The target is a heterokaryon incompatibility protein from Mycosphaerellaceae, possibly a single domain of it.

Target sequence: MRLLRADGNELILETAYGENNVYAILSHRWLPIDEQEVRYADIVDQKPDLEAKQGWNELQWCRQQATADGLAHVWADTACIDKTSSQELTESINSMYQWYTEADVCYVYL

Starting binder sequence: MKRIIDEEEIPDNAEEVIKKNFKVFYKDKQYPLKAFLVKKTIRPYLYEYNDEDSSYVEDLSDEELEDILDAIEKIFSKLLQ

Every structure and every effect on binding here is computed from a predicted complex, not measured.

Round 1 makes the edits Phe22Arg, Phe25His and Leu79Ala. In the binder's first strand, Phe22 rests on target Cys106 and Val108, and Phe25 on target Trp61 and Tyr109. Its helix residue Leu79 meets target Tyr100. What is your best estimate: is binding strengthened, weakened or preserved?

Result: Greatly weakened, by this estimate. No reliable complex emerges, perhaps because three hydrophobic contacts change at once.

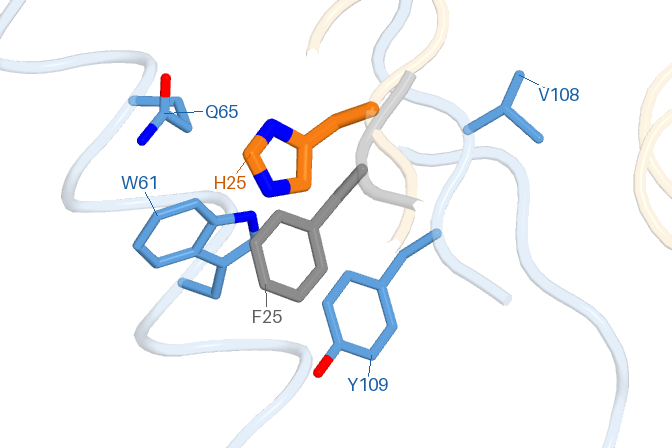
Phe25His near target Trp61, Gln65, Val108 and Tyr109, with the old side chain gray, the new one orange and target residues blue. These views use one predicted model apiece and draw its polar contacts as dashes; only those that persist from model to model count as bonds in the text.

Round 2 pairs Phe25His with Ile75Val, where the helix touches target Ser27, Tyr100 and Cys106. How does binding shift, if at all?

Result: It doesn't shift appreciably in the prediction, and the parent sequence stays. His25 keeps the ring contacts and the backbone hydrogen bonds to target Val108 and Leu110, adding a hydrogen bond to Tyr109. Val75 loses only Ser27. Both seem adequate substitutes, which points to the other edits in round 1.

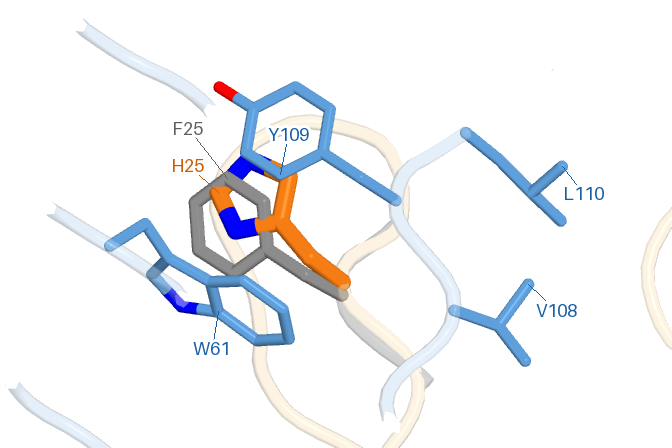
Phe25His with target Trp61, Val108, Tyr109 and Leu110.

Round 3 tries Lys20Gly, Gln30Glu and Ile75Leu. Lys20, in the first strand, hydrogen-bonds to the backbone of target Tyr100, Thr101 and Ala103, while Gln30, in the second, grazes target Gln65. Do these edits raise binding?

Result: They don't; predicted binding falls. Gly20 makes no lasting contact, and Leu75 moves to target His28 and Arg29. Losing lysine's grip on the end of a target helix plausibly contributes.

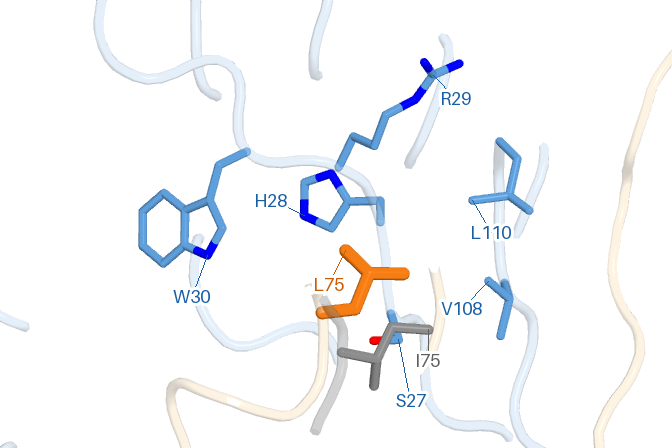
Ile75Leu near target Ser27, His28, Arg29 and Trp30, with the old binder laid onto the new pose.

Round 4 combines Phe25Asn, Ile75Met and Ile68Trp, at a helix position that only brushes target Leu110. What does this do to affinity?

Result: It lowers predicted affinity sharply. Trp68 reaches Leu110 and Asn25 keeps its neighbors, but Met75 leaves target Tyr100 and Cys106 for His28. The lost ring at 25 or the displaced helix contact could be responsible.

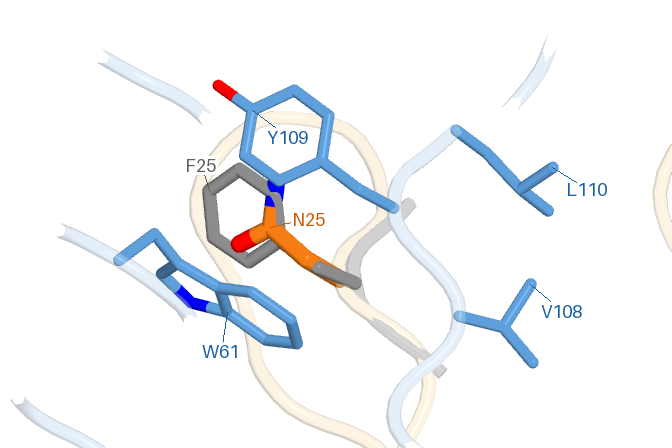
Phe25Asn with target Trp61, Val108, Tyr109 and Leu110.

Round 5 brings Asn21Lys, Lys78Ile and Leu79Met. Asn21 lies against target Val105 and pairs with the Cys106 backbone. In the binder's helix, Lys78 has no stable contact and Leu79 touches target Tyr100. What would you expect?

Result: Expect stronger binding, probably; this becomes the parent sequence. Lys21 preserves the old contacts, Ile78 settles on target Met96 and Tyr100, and Met79 reaches Thr101 as well as Tyr100. Covering more of this hydrophobic patch is a likely reason, though no edit is tested alone.

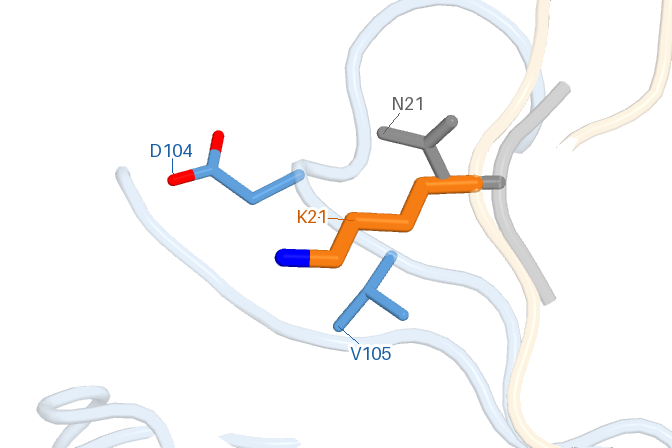
Asn21Lys beside target Asp104 and Val105.

Round 6 changes the second strand with Gln30Asp and Pro32Ser. Gln30 now hydrogen-bonds to target Gln65, while Pro32 has no regular partner. Would you estimate stronger, weaker or preserved binding?

Result: Preserved, by this estimate, and the parent sequence stays. Asp30 bonds to target Trp61 instead, apparently an even trade, and Ser32 stays clear.

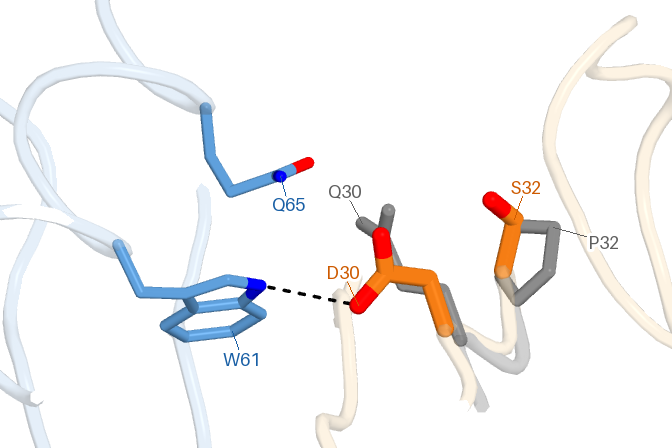
Gln30Asp and Pro32Ser with target Trp61 and Gln65.

Round 7 applies Phe22Met and Val24Leu, two first-strand residues that both lean on target Val108. Can you tell how binding shifts, if at all?

Result: It shifts far downward in the model. Leu24 still meets Val108, but Met22 only skims the target strand. The binder moves, and its Lys20 loses its hydrogen bonds to the target backbone. The phenylalanine ring may hold the strand in place.

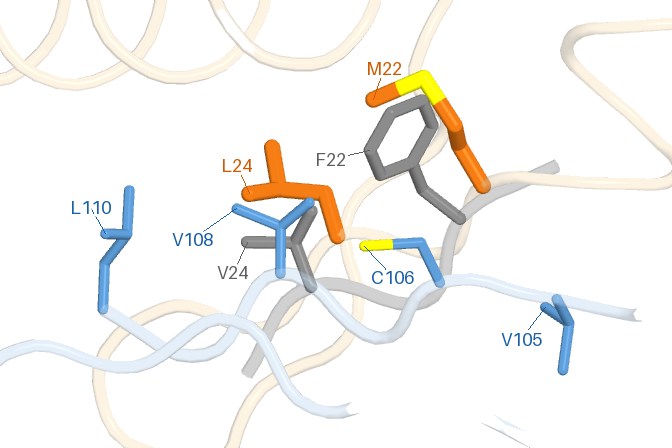
Phe22Met and Val24Leu with target Val105, Cys106, Val108 and Leu110.

Round 8 enlarges the residue on target Val108 with Val24Trp, and replaces the ring on target Trp61 and Tyr109 with Phe25Leu. Does that raise binding?

Result: It doesn't; predicted binding drops steeply, with no trustworthy placement of the binder. Tryptophan may crowd the paired strands, although leucine could share the blame.

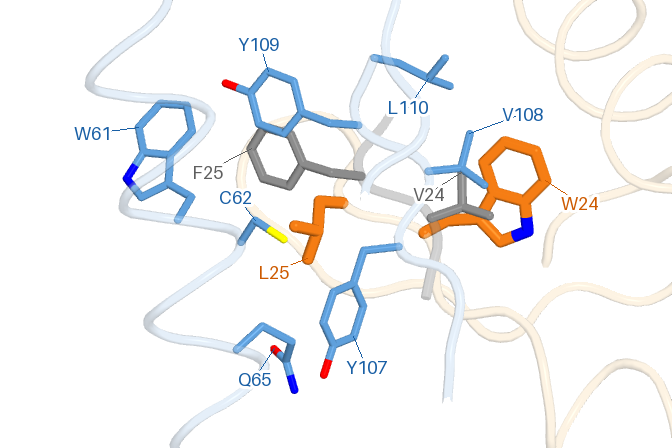
Phe25Leu and Val24Trp near target Trp61, Gln65, Val108, Tyr109 and Leu110.

Round 9 edits both strand phenylalanines, with Phe22Asn over target Cys106 and Val108, and Phe25Tyr against target Trp61 and Tyr109. What happens to affinity?

Result: Computed affinity is much lower. Tyr25 retains its contacts. Asn22 bonds to the Cys106 backbone but gives up Val108, the binder slides, and its Lys20 again loses its hydrogen bonds. The resemblance to round 7 suggests position 22 is the cause.

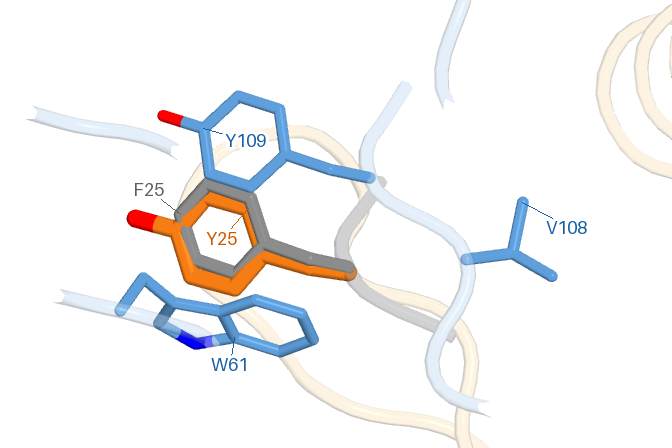
Phe25Tyr with target Trp61, Val108 and Tyr109.

Round 10 tests Lys27Ser, in a loop that grazes target Leu110, and Met79Gln, on target Tyr100 and Thr101. What would you expect?

Result: Expect much weaker binding. Ser27 still grazes Leu110, and Gln79 keeps only Tyr100. A polar amide may suit this patch poorly, but such small contact changes hardly explain so large a loss.

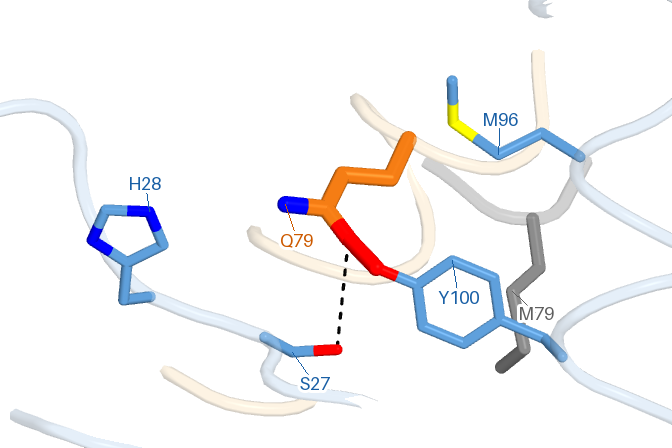
Met79Gln near target Ser27, His28, Met96 and Tyr100, with the old binder laid onto the new pose.

Round 11 makes Lys21Leu, Phe22Tyr and Tyr26Phe along the first strand, which touches target Val105, Cys106, Val108 and Leu110 at these positions. By your estimate, is binding strengthened, weakened or preserved?

Result: Severely weakened, by this estimate, with no dependable complex. Even an added hydroxyl may be unwelcome at 22, but the three effects cannot be separated.

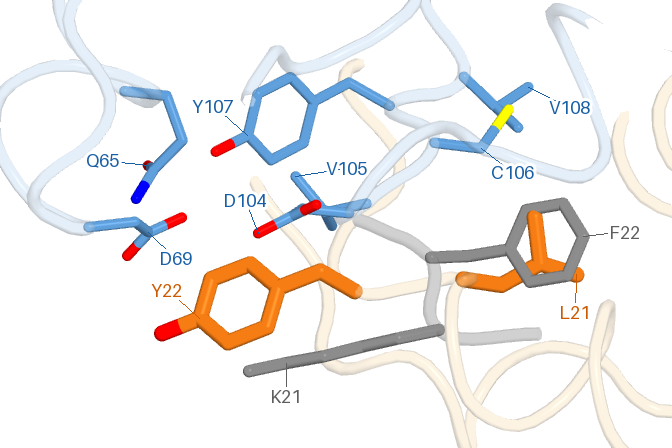
Phe22Tyr and Lys21Leu near target Asp104, Val105, Cys106, Tyr107 and Val108.

Round 12 uses Phe25Ala, facing target Trp61 and Tyr109, and Ala71Gly, where the helix sits on target Leu110. Which way does binding shift, if either?

Result: Far downward, in the prediction. Ala25 keeps the same partners with much less surface, and Gly71 scarcely reaches Leu110. Thinner packing and a helix loosened by glycine are both plausible causes.

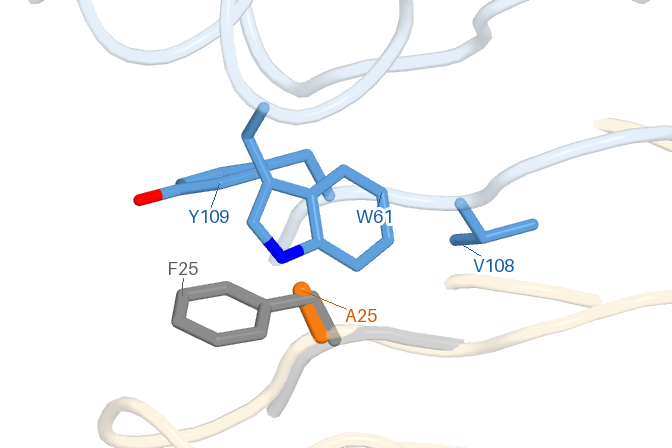
Phe25Ala with target Trp61, Val108 and Tyr109.

Round 13 introduces Asn50Asp and Val57Leu, at loop positions with no persistent target contact. Do they raise binding?

Result: They do, as predicted, and this becomes the parent sequence. Neither new residue engages the target. Binder Gln30 gains a hydrogen bond to target Trp61, while binder Met79 loses target Thr101. The contacts don't explain the gain, which may come indirectly through the binder's fold.

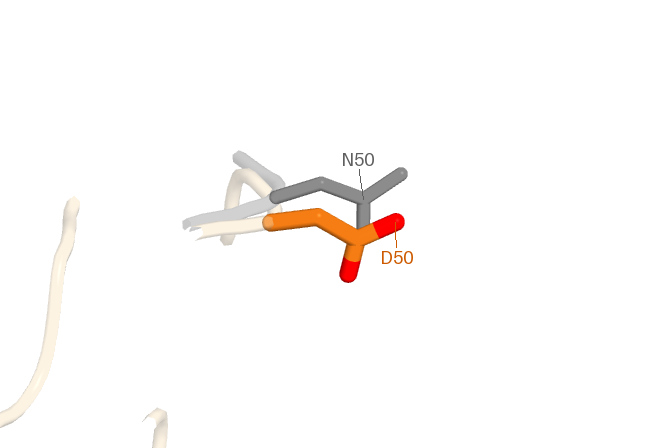
Asn50Asp, with no target residue close enough to draw.

Round 14 joins Phe22Met, over target Cys106 and Val108, with Ala71Tyr, on target Leu110. What does the pair do to affinity?

Result: It lowers modelled affinity. Tyr71 hydrogen-bonds to target Ser27 and the His28 backbone and also touches Arg29, Val108 and Leu110, while binder Asp67 forms a salt bridge with Arg29. Yet Met22 makes only glancing contact, a loss these additions apparently fail to offset.

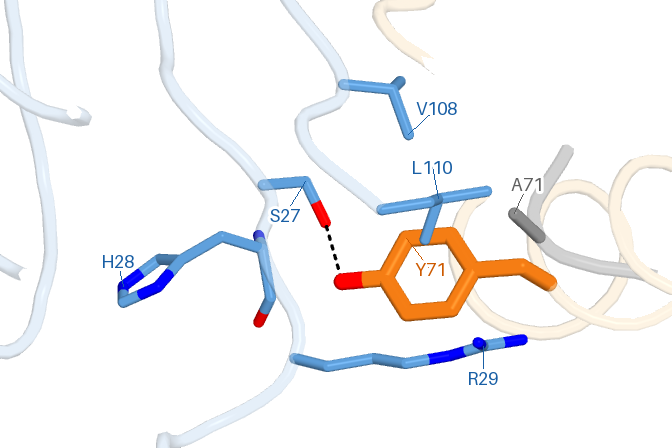
Ala71Tyr with target Ser27, His28, Arg29, Val108 and Leu110.

Round 15 combines Ala71Tyr with Asp12Lys, in a loop without target contacts, and Val24Leu, now on target Val108 and Leu110. What would you expect here?

Result: Expect weaker binding, likely. Tyr71 builds the same network and Leu24 keeps both partners, but binder Ile75 loses target Cys106 and binder Gln30 loses its bond to target Trp61. The bulky tyrosine may disturb neighboring packing.

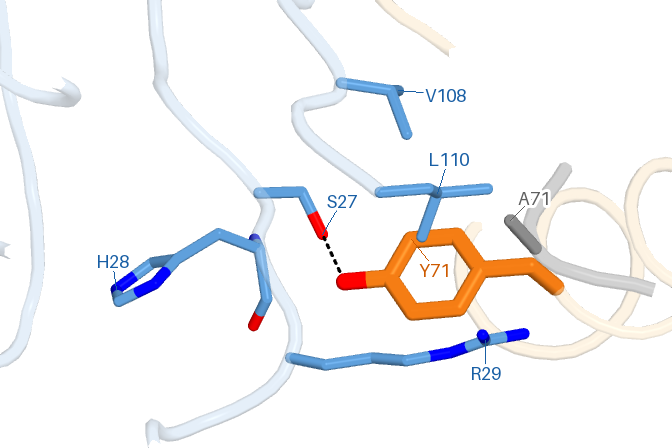
Ala71Tyr among target Ser27, His28, Arg29, Val108 and Leu110.

Round 16 sets Ala71Tyr alongside Tyr26Phe, which shares its partner, target Leu110, and Tyr45Leu, at a third-strand position with no settled contact. Is your estimate stronger, weaker or preserved binding?

Result: Weaker, by this estimate. Phe26 stays on Leu110 and Tyr71 repeats its contacts, but binder Val24 loses Leu110 and binder Gln30 loses its bonds to target Trp61 and Gln65. Recurring losses cast suspicion on Tyr71, though it is never tested alone.

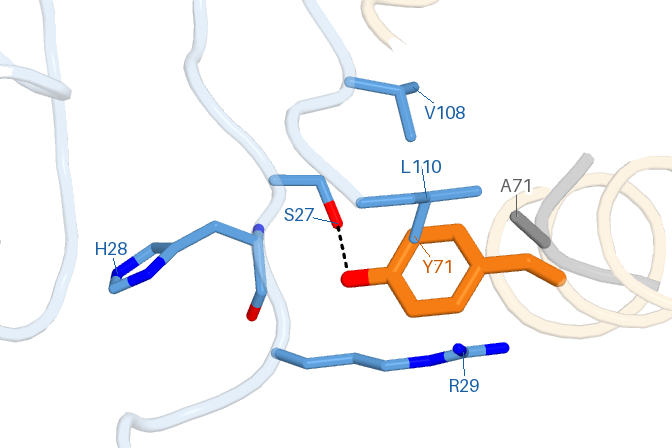
Ala71Tyr beside target Ser27, His28, Arg29, Val108 and Leu110.

Round 17 gathers Phe22Met, Val24Leu and Ala71Tyr, whose original side chains together cover target Cys106, Val108 and Leu110. How does binding shift, if at all?

Result: It shifts steeply downward in the model. Met22 hardly engages and Leu24 loses Leu110. Binder Lys20 surrenders its hydrogen bonds, only partly replaced by its neighbor Lys21. Tyr71 keeps most of its network but seemingly cannot rescue the strand edits of round 7.

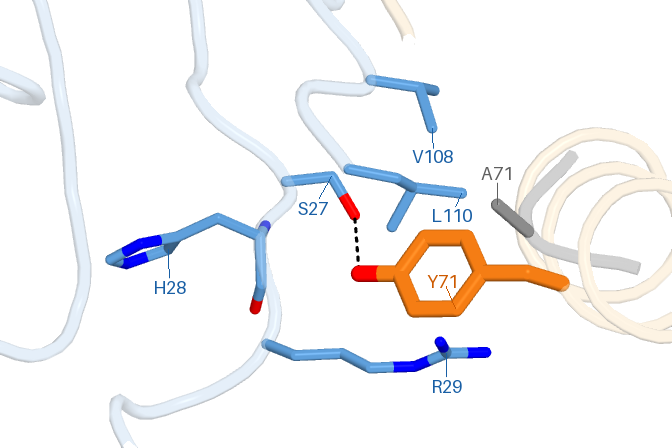
Ala71Tyr near target Ser27, His28, Arg29, Val108 and Leu110.

The best design comes from round 13 and carries Asn21Lys, Asn50Asp, Val57Leu, Lys78Ile and Leu79Met. It is predicted to bind far better than the start, with a confidently modelled interface.

Final binder sequence: MKRIIDEEEIPDNAEEVIKKKFKVFYKDKQYPLKAFLVKKTIRPYLYEYDDEDSSYLEDLSDEELEDILDAIEKIFSIMLQ

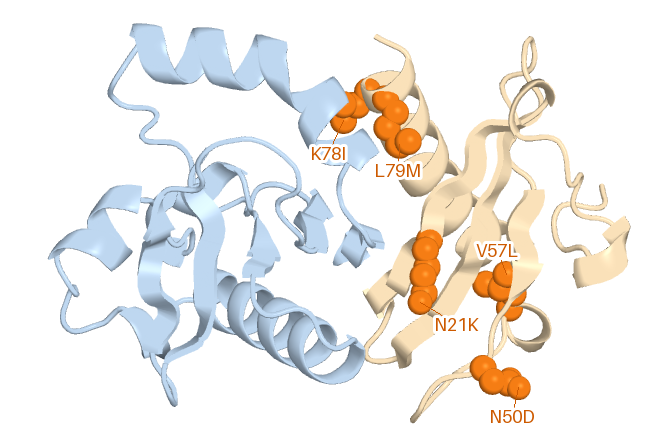
The whole final complex, with the target pale blue, the binder pale orange and the side chains that differ from the start as orange spheres.

What does this target want? The predictions favor a binder strand that pairs with the backbone of target Cys106, Val108 and Leu110. Along it they favor Lys20 to cap the target helix around Tyr100, phenylalanine at 22, a compact valine at 24, and a ring at 25 against target Trp61 and Tyr109, where histidine also appears to serve. Binder Lys23, never edited, forms a salt bridge with target Asp69, and a polar residue at 30 can bond to target Trp61 or Gln65.

On the binder's helix, they favor alanine at 71, isoleucine or valine at 75, and hydrophobic residues at 78 and 79 over target Met96 and Tyr100. They disfavor designs that replace Phe22, enlarge Val24, remove the ring at 25, put glycine or tyrosine at 71, or make 79 small or polar, although each of these changes came with others. Extra contacts bring no predicted gain here when the existing strand and helix contacts suffer.